Designing a helical minibinder against DNA-binding protein HU

The target was a eukaryotic HU, a member of a family of small proteins that bind and bend DNA. The site was a largely hydrophobic surface formed by helices and neighbouring strands, with acidic side chains along its edge. The binder, 75 residues long, approached it with two helices.

Target sequence: MDLQTISKKQLVAEVAQTVEMTQKDAGAVIDEFIRLIGKYLSENKEVSIPKFGLFHNSLRGARTMKNLKTGQMYTASPVYVPILRFYDGIKEEINQSLKPEQPQ

Starting binder: MMMSSLSGGDRRKREAIARAKSAVRPFLDYRRRRSRRRSSRRRGTTDTTTDDRAAVAAVFSAVDALIEAVILSSS

At the start, the binder's first helix ran past target Val19, Glu20, Met21, Asp25, Ala28 and Val29, while its second lay mainly against target Glu32, Phe33, Leu36, Tyr40 and Val47. Every structure and every change in binding described here was computed, and none was measured. Each candidate was built from the best design so far, the incumbent, and compared with it.

1. The model said that swapping binder Val59 to Thr, in the second helix, strengthened the interface. Valine had rested against target Glu32, Phe33 and Leu36. Threonine kept Glu32 and Leu36 but lost Phe33 in this structure, while binder Leu66 picked up target Val29. Threonine has nearly the shape of valine, with a hydroxyl replacing a methyl, which may suit the border between a charged residue and a hydrophobic patch. This candidate became the incumbent.

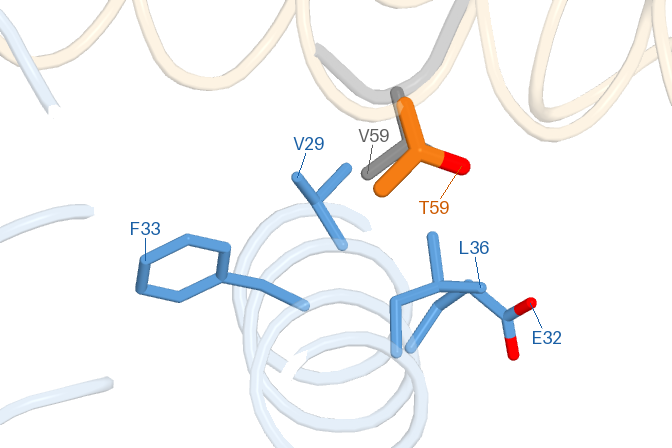
Binder Val59 to Thr beside target Val29, Glu32, Phe33 and Leu36, with the old side chain in gray, the new one in orange and target residues in blue. The close-ups each come from a single predicted structure, whose polar contacts are dashed; the text follows the consensus of the predictions, so the two can differ.

2. With Phe60 to Tyr, also in the second helix, the binder was predicted to hold the target less avidly. The phenylalanine had sat among target Phe33, Leu36, Tyr40, Val47 and Ile49. The variant could not be placed reliably, so its contacts were unknown. A hydroxyl is costly to bury without a hydrogen-bonding partner, and this greasy pocket plausibly offered none. Phe60 stayed.

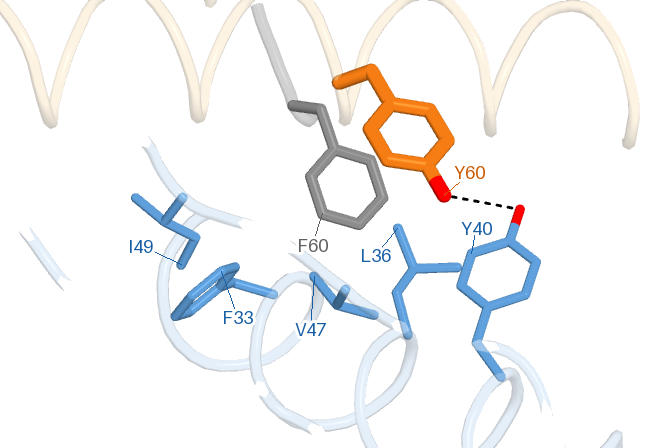
Binder Phe60 to Tyr, with target Phe33, Leu36, Tyr40, Val47 and Ile49.

3. Leu28 to Asn, in the binder's first helix, weakened predicted binding. Leucine had leaned on target Asp25, and with asparagine the model found no dependable arrangement of the complex. A polar residue might seem the natural neighbour for an aspartate, but asparagine is shorter and a poorer helix former, and either could have mattered. The swap was dropped.

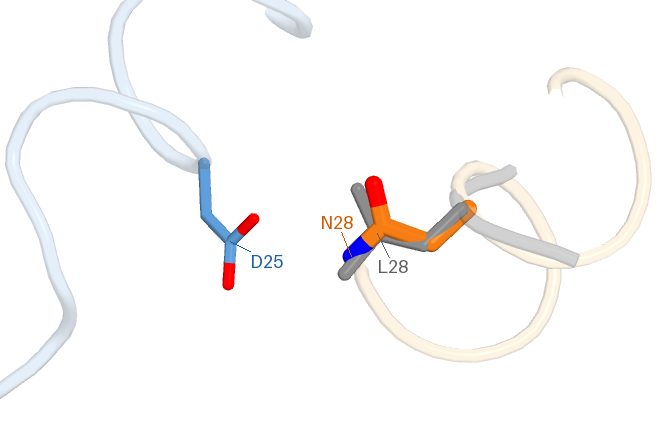
Binder Leu28 to Asn, with target Asp25.

4. The modelled grip of the Lys21 to Arg variant neither tightened nor loosened appreciably. In the first helix, the binder's lysine had lain against target Glu20 and hydrogen-bonded to its backbone. Arginine gave up the packing but bonded to the backbones of both Val19 and Glu20. Either long, positive side chain apparently served this acidic loop, and the incumbent kept its lysine.

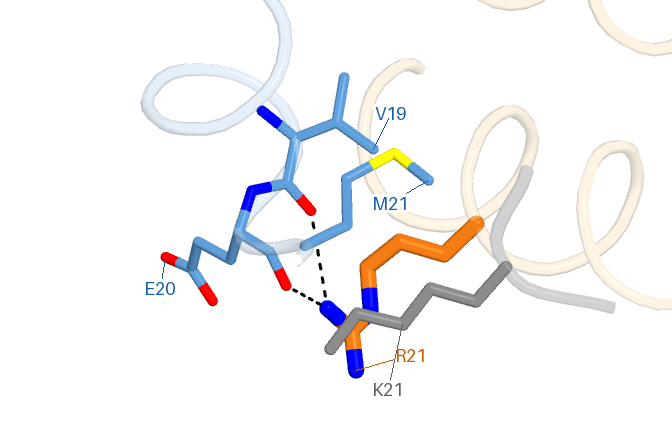
Binder Lys21 to Arg, with target Val19, Glu20 and Met21.

5. Phe60 to Val was likely to be detrimental to binding, relative to the incumbent. The swap removed the binder ring that had spanned target Phe33, Leu36, Tyr40, Val47 and Ile49, and the resulting placement was too uncertain to read. Valine is hydrophobic but probably too short to fill that space. Taken with the tyrosine result, this suggested a pocket that needed both bulk and a nonpolar tip. Phe60 was retained.

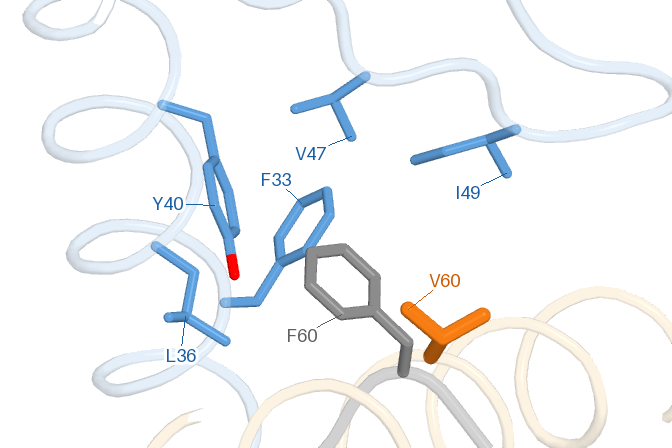
Binder Phe60 to Val, with target Phe33, Leu36, Tyr40, Val47 and Ile49.

6. According to the model, Val63 to Ala left the interface essentially intact. This binder position, a turn along the second helix from Phe60, touched target Phe33 with either side chain. A single methyl seemed enough to meet the ring, but trimming brought no clear gain, and Val63 remained.

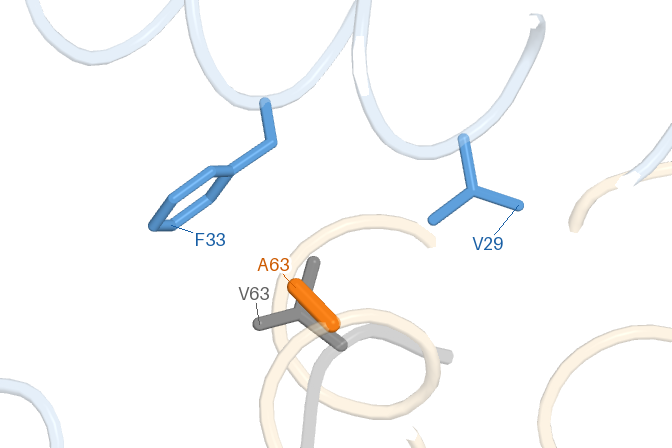
Binder Val63 to Ala, with target Val29 and Phe33.

7. With Lys21 to Glu, the binder was expected to bind less avidly. Lysine's packing and backbone hydrogen bond at target Glu20 gave way to a complex the model could not settle on. Glutamate cannot donate that bond and would bring negative charge toward an acidic residue. Since arginine had been tolerated, charge reversal was a reasonable explanation. The incumbent stood.

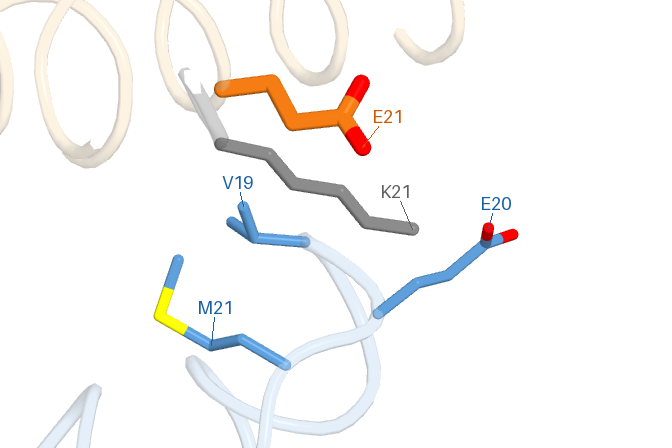
Binder Lys21 to Glu, with target Val19, Glu20 and Met21.

8. Ile67 to Met, toward the end of the binder's second helix, improved predicted binding. Isoleucine had only grazed target Ile49, methionine made no consistent contact, and binder Val56 lost its touch on target Tyr40, so the contacts did not explain the gain. Methionine is unbranched, flexible and comfortable in helices, which may have helped. The swap was carried forward.

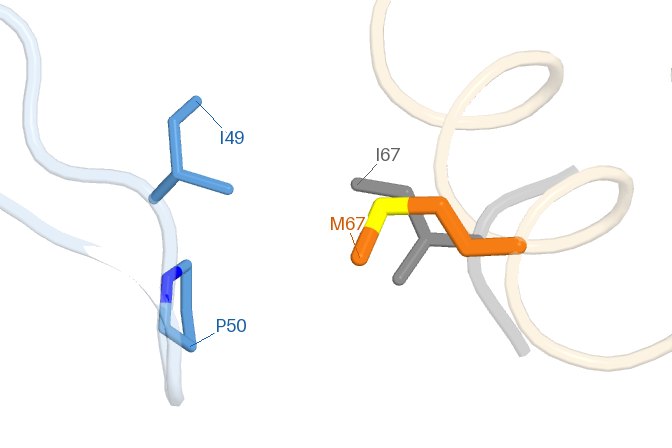
Binder Ile67 to Met, with target Ile49 and Pro50.

9. Tyr30 to Ala, Val56 to Ala and Glu68 to His, made together, loosened the computed grip. Binder position 30 in the first helix and position 68 in the second had no lasting hold on the target before or after. Position 56, in the second helix, still met target Leu36 as alanine, while binder Arg31 lost target Ala28. Less hydrophobic bulk or poorer support between the helices could have been responsible, but no swap could be singled out. None was kept.

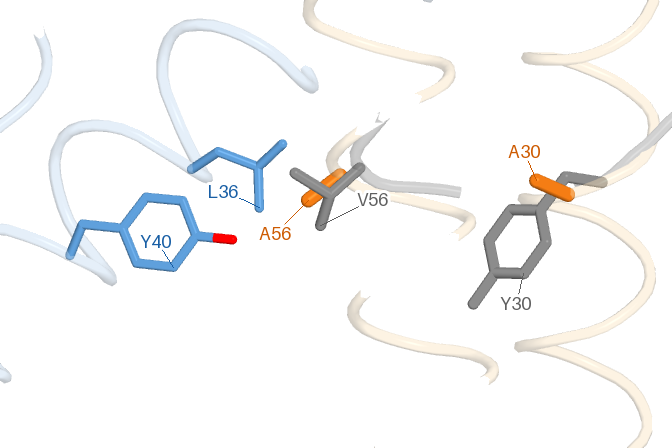
Binder Val56 to Ala and Tyr30 to Ala, with target Leu36 and Tyr40.

10. The combination of Ile17 to Met, Phe60 to Tyr and Val63 to Phe was likely to be strongly detrimental to binding. Binder Ile17, in the first helix, had lain against target Val19 and Glu20, Phe60 had filled its pocket, and Val63 had met target Phe33. No trustworthy structure emerged for the variant. Tyrosine had already been unfavourable alone, and a new ring at position 63 might have crowded it, though the shares of the loss could not be separated. All three were discarded.

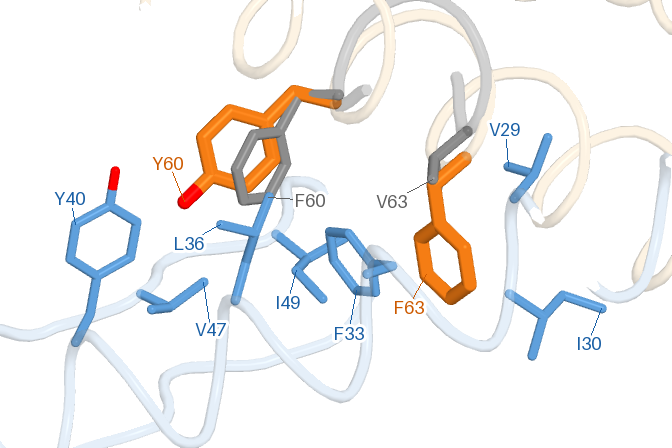
Binder Phe60 to Tyr and Val63 to Phe, with target Val29, Ile30, Phe33, Leu36, Tyr40, Val47 and Ile49.

11. The model said Ile17 to Lys strengthened the interface. The binder traded isoleucine's packing against target Val19 and Glu20 for a salt bridge to Glu20. At this edge of the site, a complementary charge appeared to be worth more than a hydrophobic contact, in keeping with the behaviour of position 21 a turn away. Lys17 joined the incumbent.

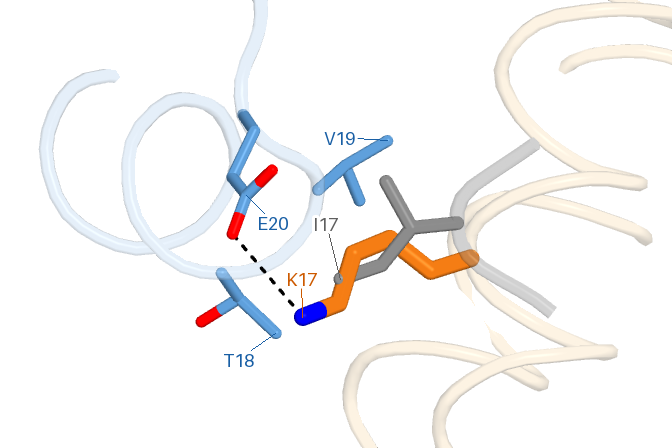
Binder Ile17 to Lys, with target Thr18, Val19 and Glu20.

12. With Arg41 to Gly, Ala55 to Leu and Val70 to Ile, the binder was predicted to bind more avidly. Binder position 41, in the loop between the helices, made no regular contact as either residue. In the second helix, Leu55 brushed target Glu32, which alanine had not reached, and Ile70 kept valine's contacts with target Val15 and Thr18. Extra hydrophobic surface or a more flexible loop could have helped, but the credit belonged to the set. All three were carried forward.

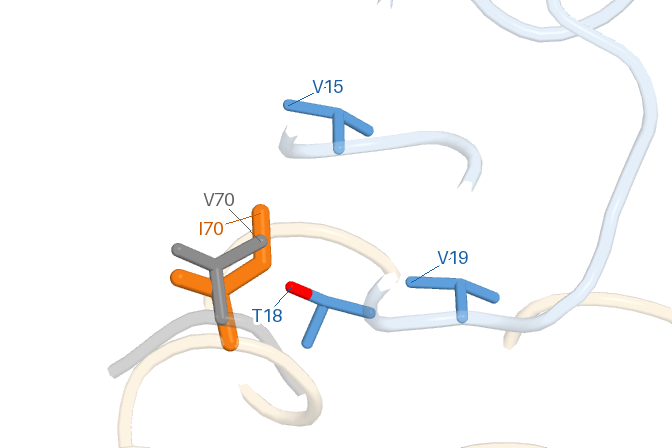
Binder Val70 to Ile, with target Val15, Thr18 and Val19.

13. Ala20 to Gln, Val24 to Ile and Leu28 to Ile, all in the binder's first helix, greatly weakened predicted binding. Where alanine had just reached target Val19, glutamine lay against it and hydrogen-bonded to its backbone. However, position 24 kept target Met21 but lost Val29, and position 28 now only skimmed Asp25. Binder Lys21 also lost its packing against target Val19 and Glu20 and the salt bridge it made to Glu20 in the incumbent. The larger residues at 20 and 24 may have pushed the helix out of place, and the set was rejected.

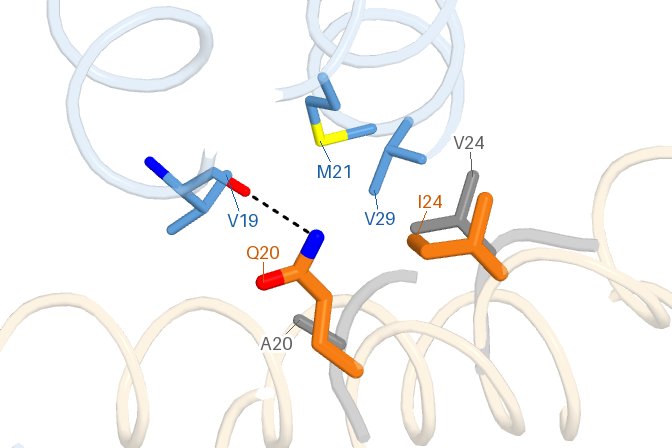
Binder Val24 to Ile and Ala20 to Gln, with target Val19, Met21 and Val29.

14. The modelled grip of the Leu55 to Arg variant loosened sharply. Binder Leu55 had only lightly touched target Glu32. Arginine formed a salt bridge with it, but also came close to the like charge of target Arg35, and binder Arg34 lost its own bridge to Glu32. The swap seemed to replace an existing ion pair while adding repulsion. Leu55 stayed.

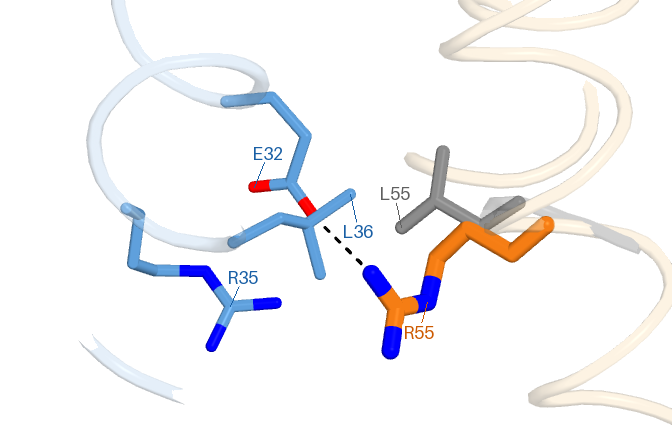
Binder Leu55 to Arg, with target Glu32, Arg35 and Leu36.

15. Ala20 to Leu, Arg31 to Phe and Met67 to Thr were together likely to be detrimental to binding. In the binder's first helix, Leu20 pressed more fully against target Val19, and Phe31 met target Ala28 as arginine had. Met67 lay against target Ile49 in the current incumbent, and threonine lost that contact. Binder Lys21 again lost its packing and salt bridge at target Val19 and Glu20, hinting at bulk at position 20 as a shared cause without proving it. The incumbent was unchanged.

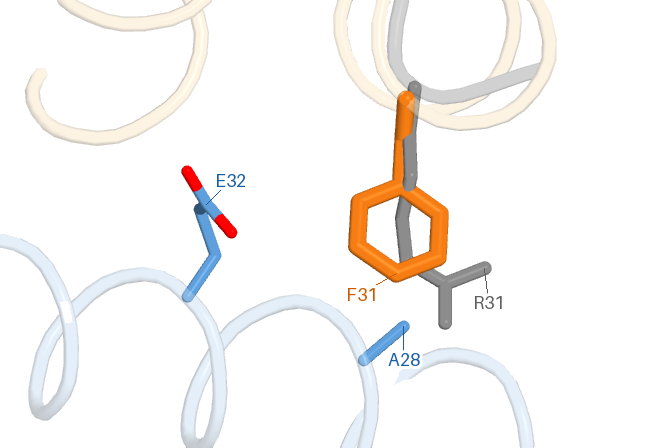
Binder Arg31 to Phe, with target Ala28 and Glu32.

16. The model said Ala20 to His, on its own, severely weakened the interface. The binder's alanine had sat just within reach of target Val19, and with histidine no credible placement was found. Every larger residue tried here had come with a predicted loss, and this candidate isolated the position. The simplest inference was that the first helix passed too close to the target to accommodate a large side chain. Ala20 was kept.

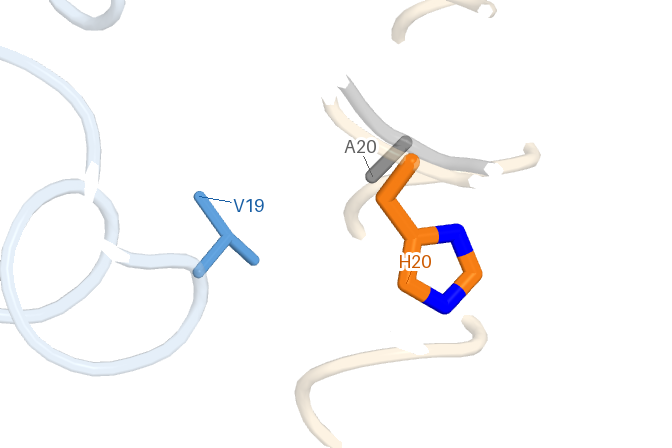
Binder Ala20 to His, with target Val19.

17. With Ser40 to Thr, the binder was expected to bind much as before. This residue, at the end of its first helix, did not engage the target in either form, so the added methyl presumably had little to act on. The swap was not adopted.

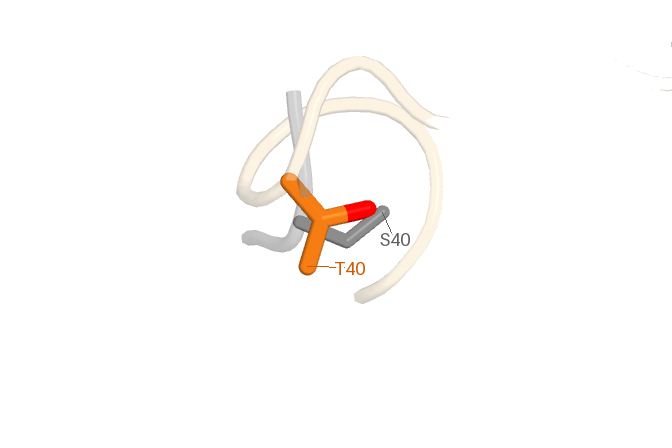
Binder Ser40 to Thr, with no target residue close enough to be drawn.

18. Met3 to Leu had no clear effect on predicted binding. Neither side chain, near the beginning of the binder's first helix, held on to the target. Binder Phe60 lost its contact with target Tyr40, apparently at little cost. Met3 remained.

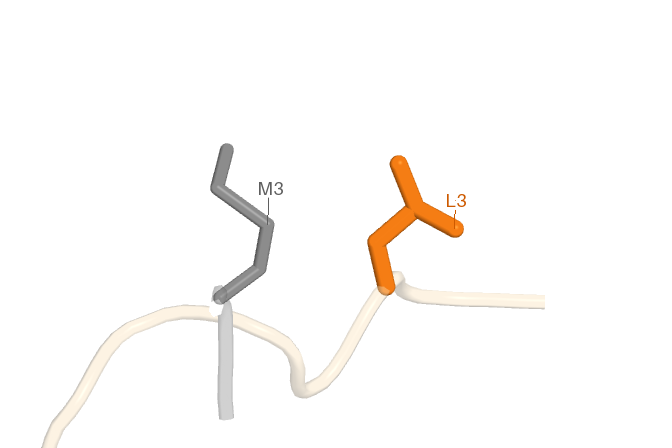
Binder Met3 to Leu, with the old binder laid onto the new pose and no target residue close enough to be drawn.

The best design overall was candidate 12, which carried Ile17 to Lys, Arg41 to Gly, Ala55 to Leu, Val59 to Thr, Ile67 to Met and Val70 to Ile. Its predicted binding was far better than that of the starting design, and its interface was modelled with confidence.

Final binder: MMMSSLSGGDRRKREAKARAKSAVRPFLDYRRRRSRRRSSGRRGTTDTTTDDRALVAATFSAVDALMEAIILSSS

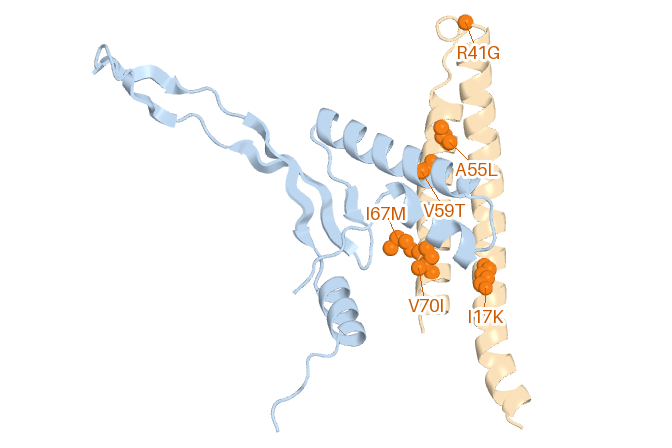
The whole final complex, with the target in pale blue, the binder in pale orange and the side chains that differ from the start as orange spheres.

The predictions favoured a hydrophobic core centred on binder Phe60, whose large, nonpolar ring sat among target Phe33, Leu36, Tyr40, Val47 and Ile49. Along the same helix, they preferred threonine to valine at binder position 59, beside target Glu32, and methionine to isoleucine at 67, near target Ile49. Position 63 accepted valine or alanine against target Phe33. Binder Val24, Phe27, Val56, Leu66 and Ile70 extended the hydrophobic contact, though none was tested alone.

At the rim, the predictions favoured positive side chains facing target Glu20: lysine at binder position 17, and lysine or arginine at 21. They also favoured keeping a small alanine at 20 beside target Val19, and leucine at 28 against target Asp25. The changes they argued against were a hydroxyl or a short side chain at 60, an acid at 21, bulk at 20, asparagine at 28, and arginine at 55, where it approached target Arg35 and competed for the Glu32 already paired with binder Arg34.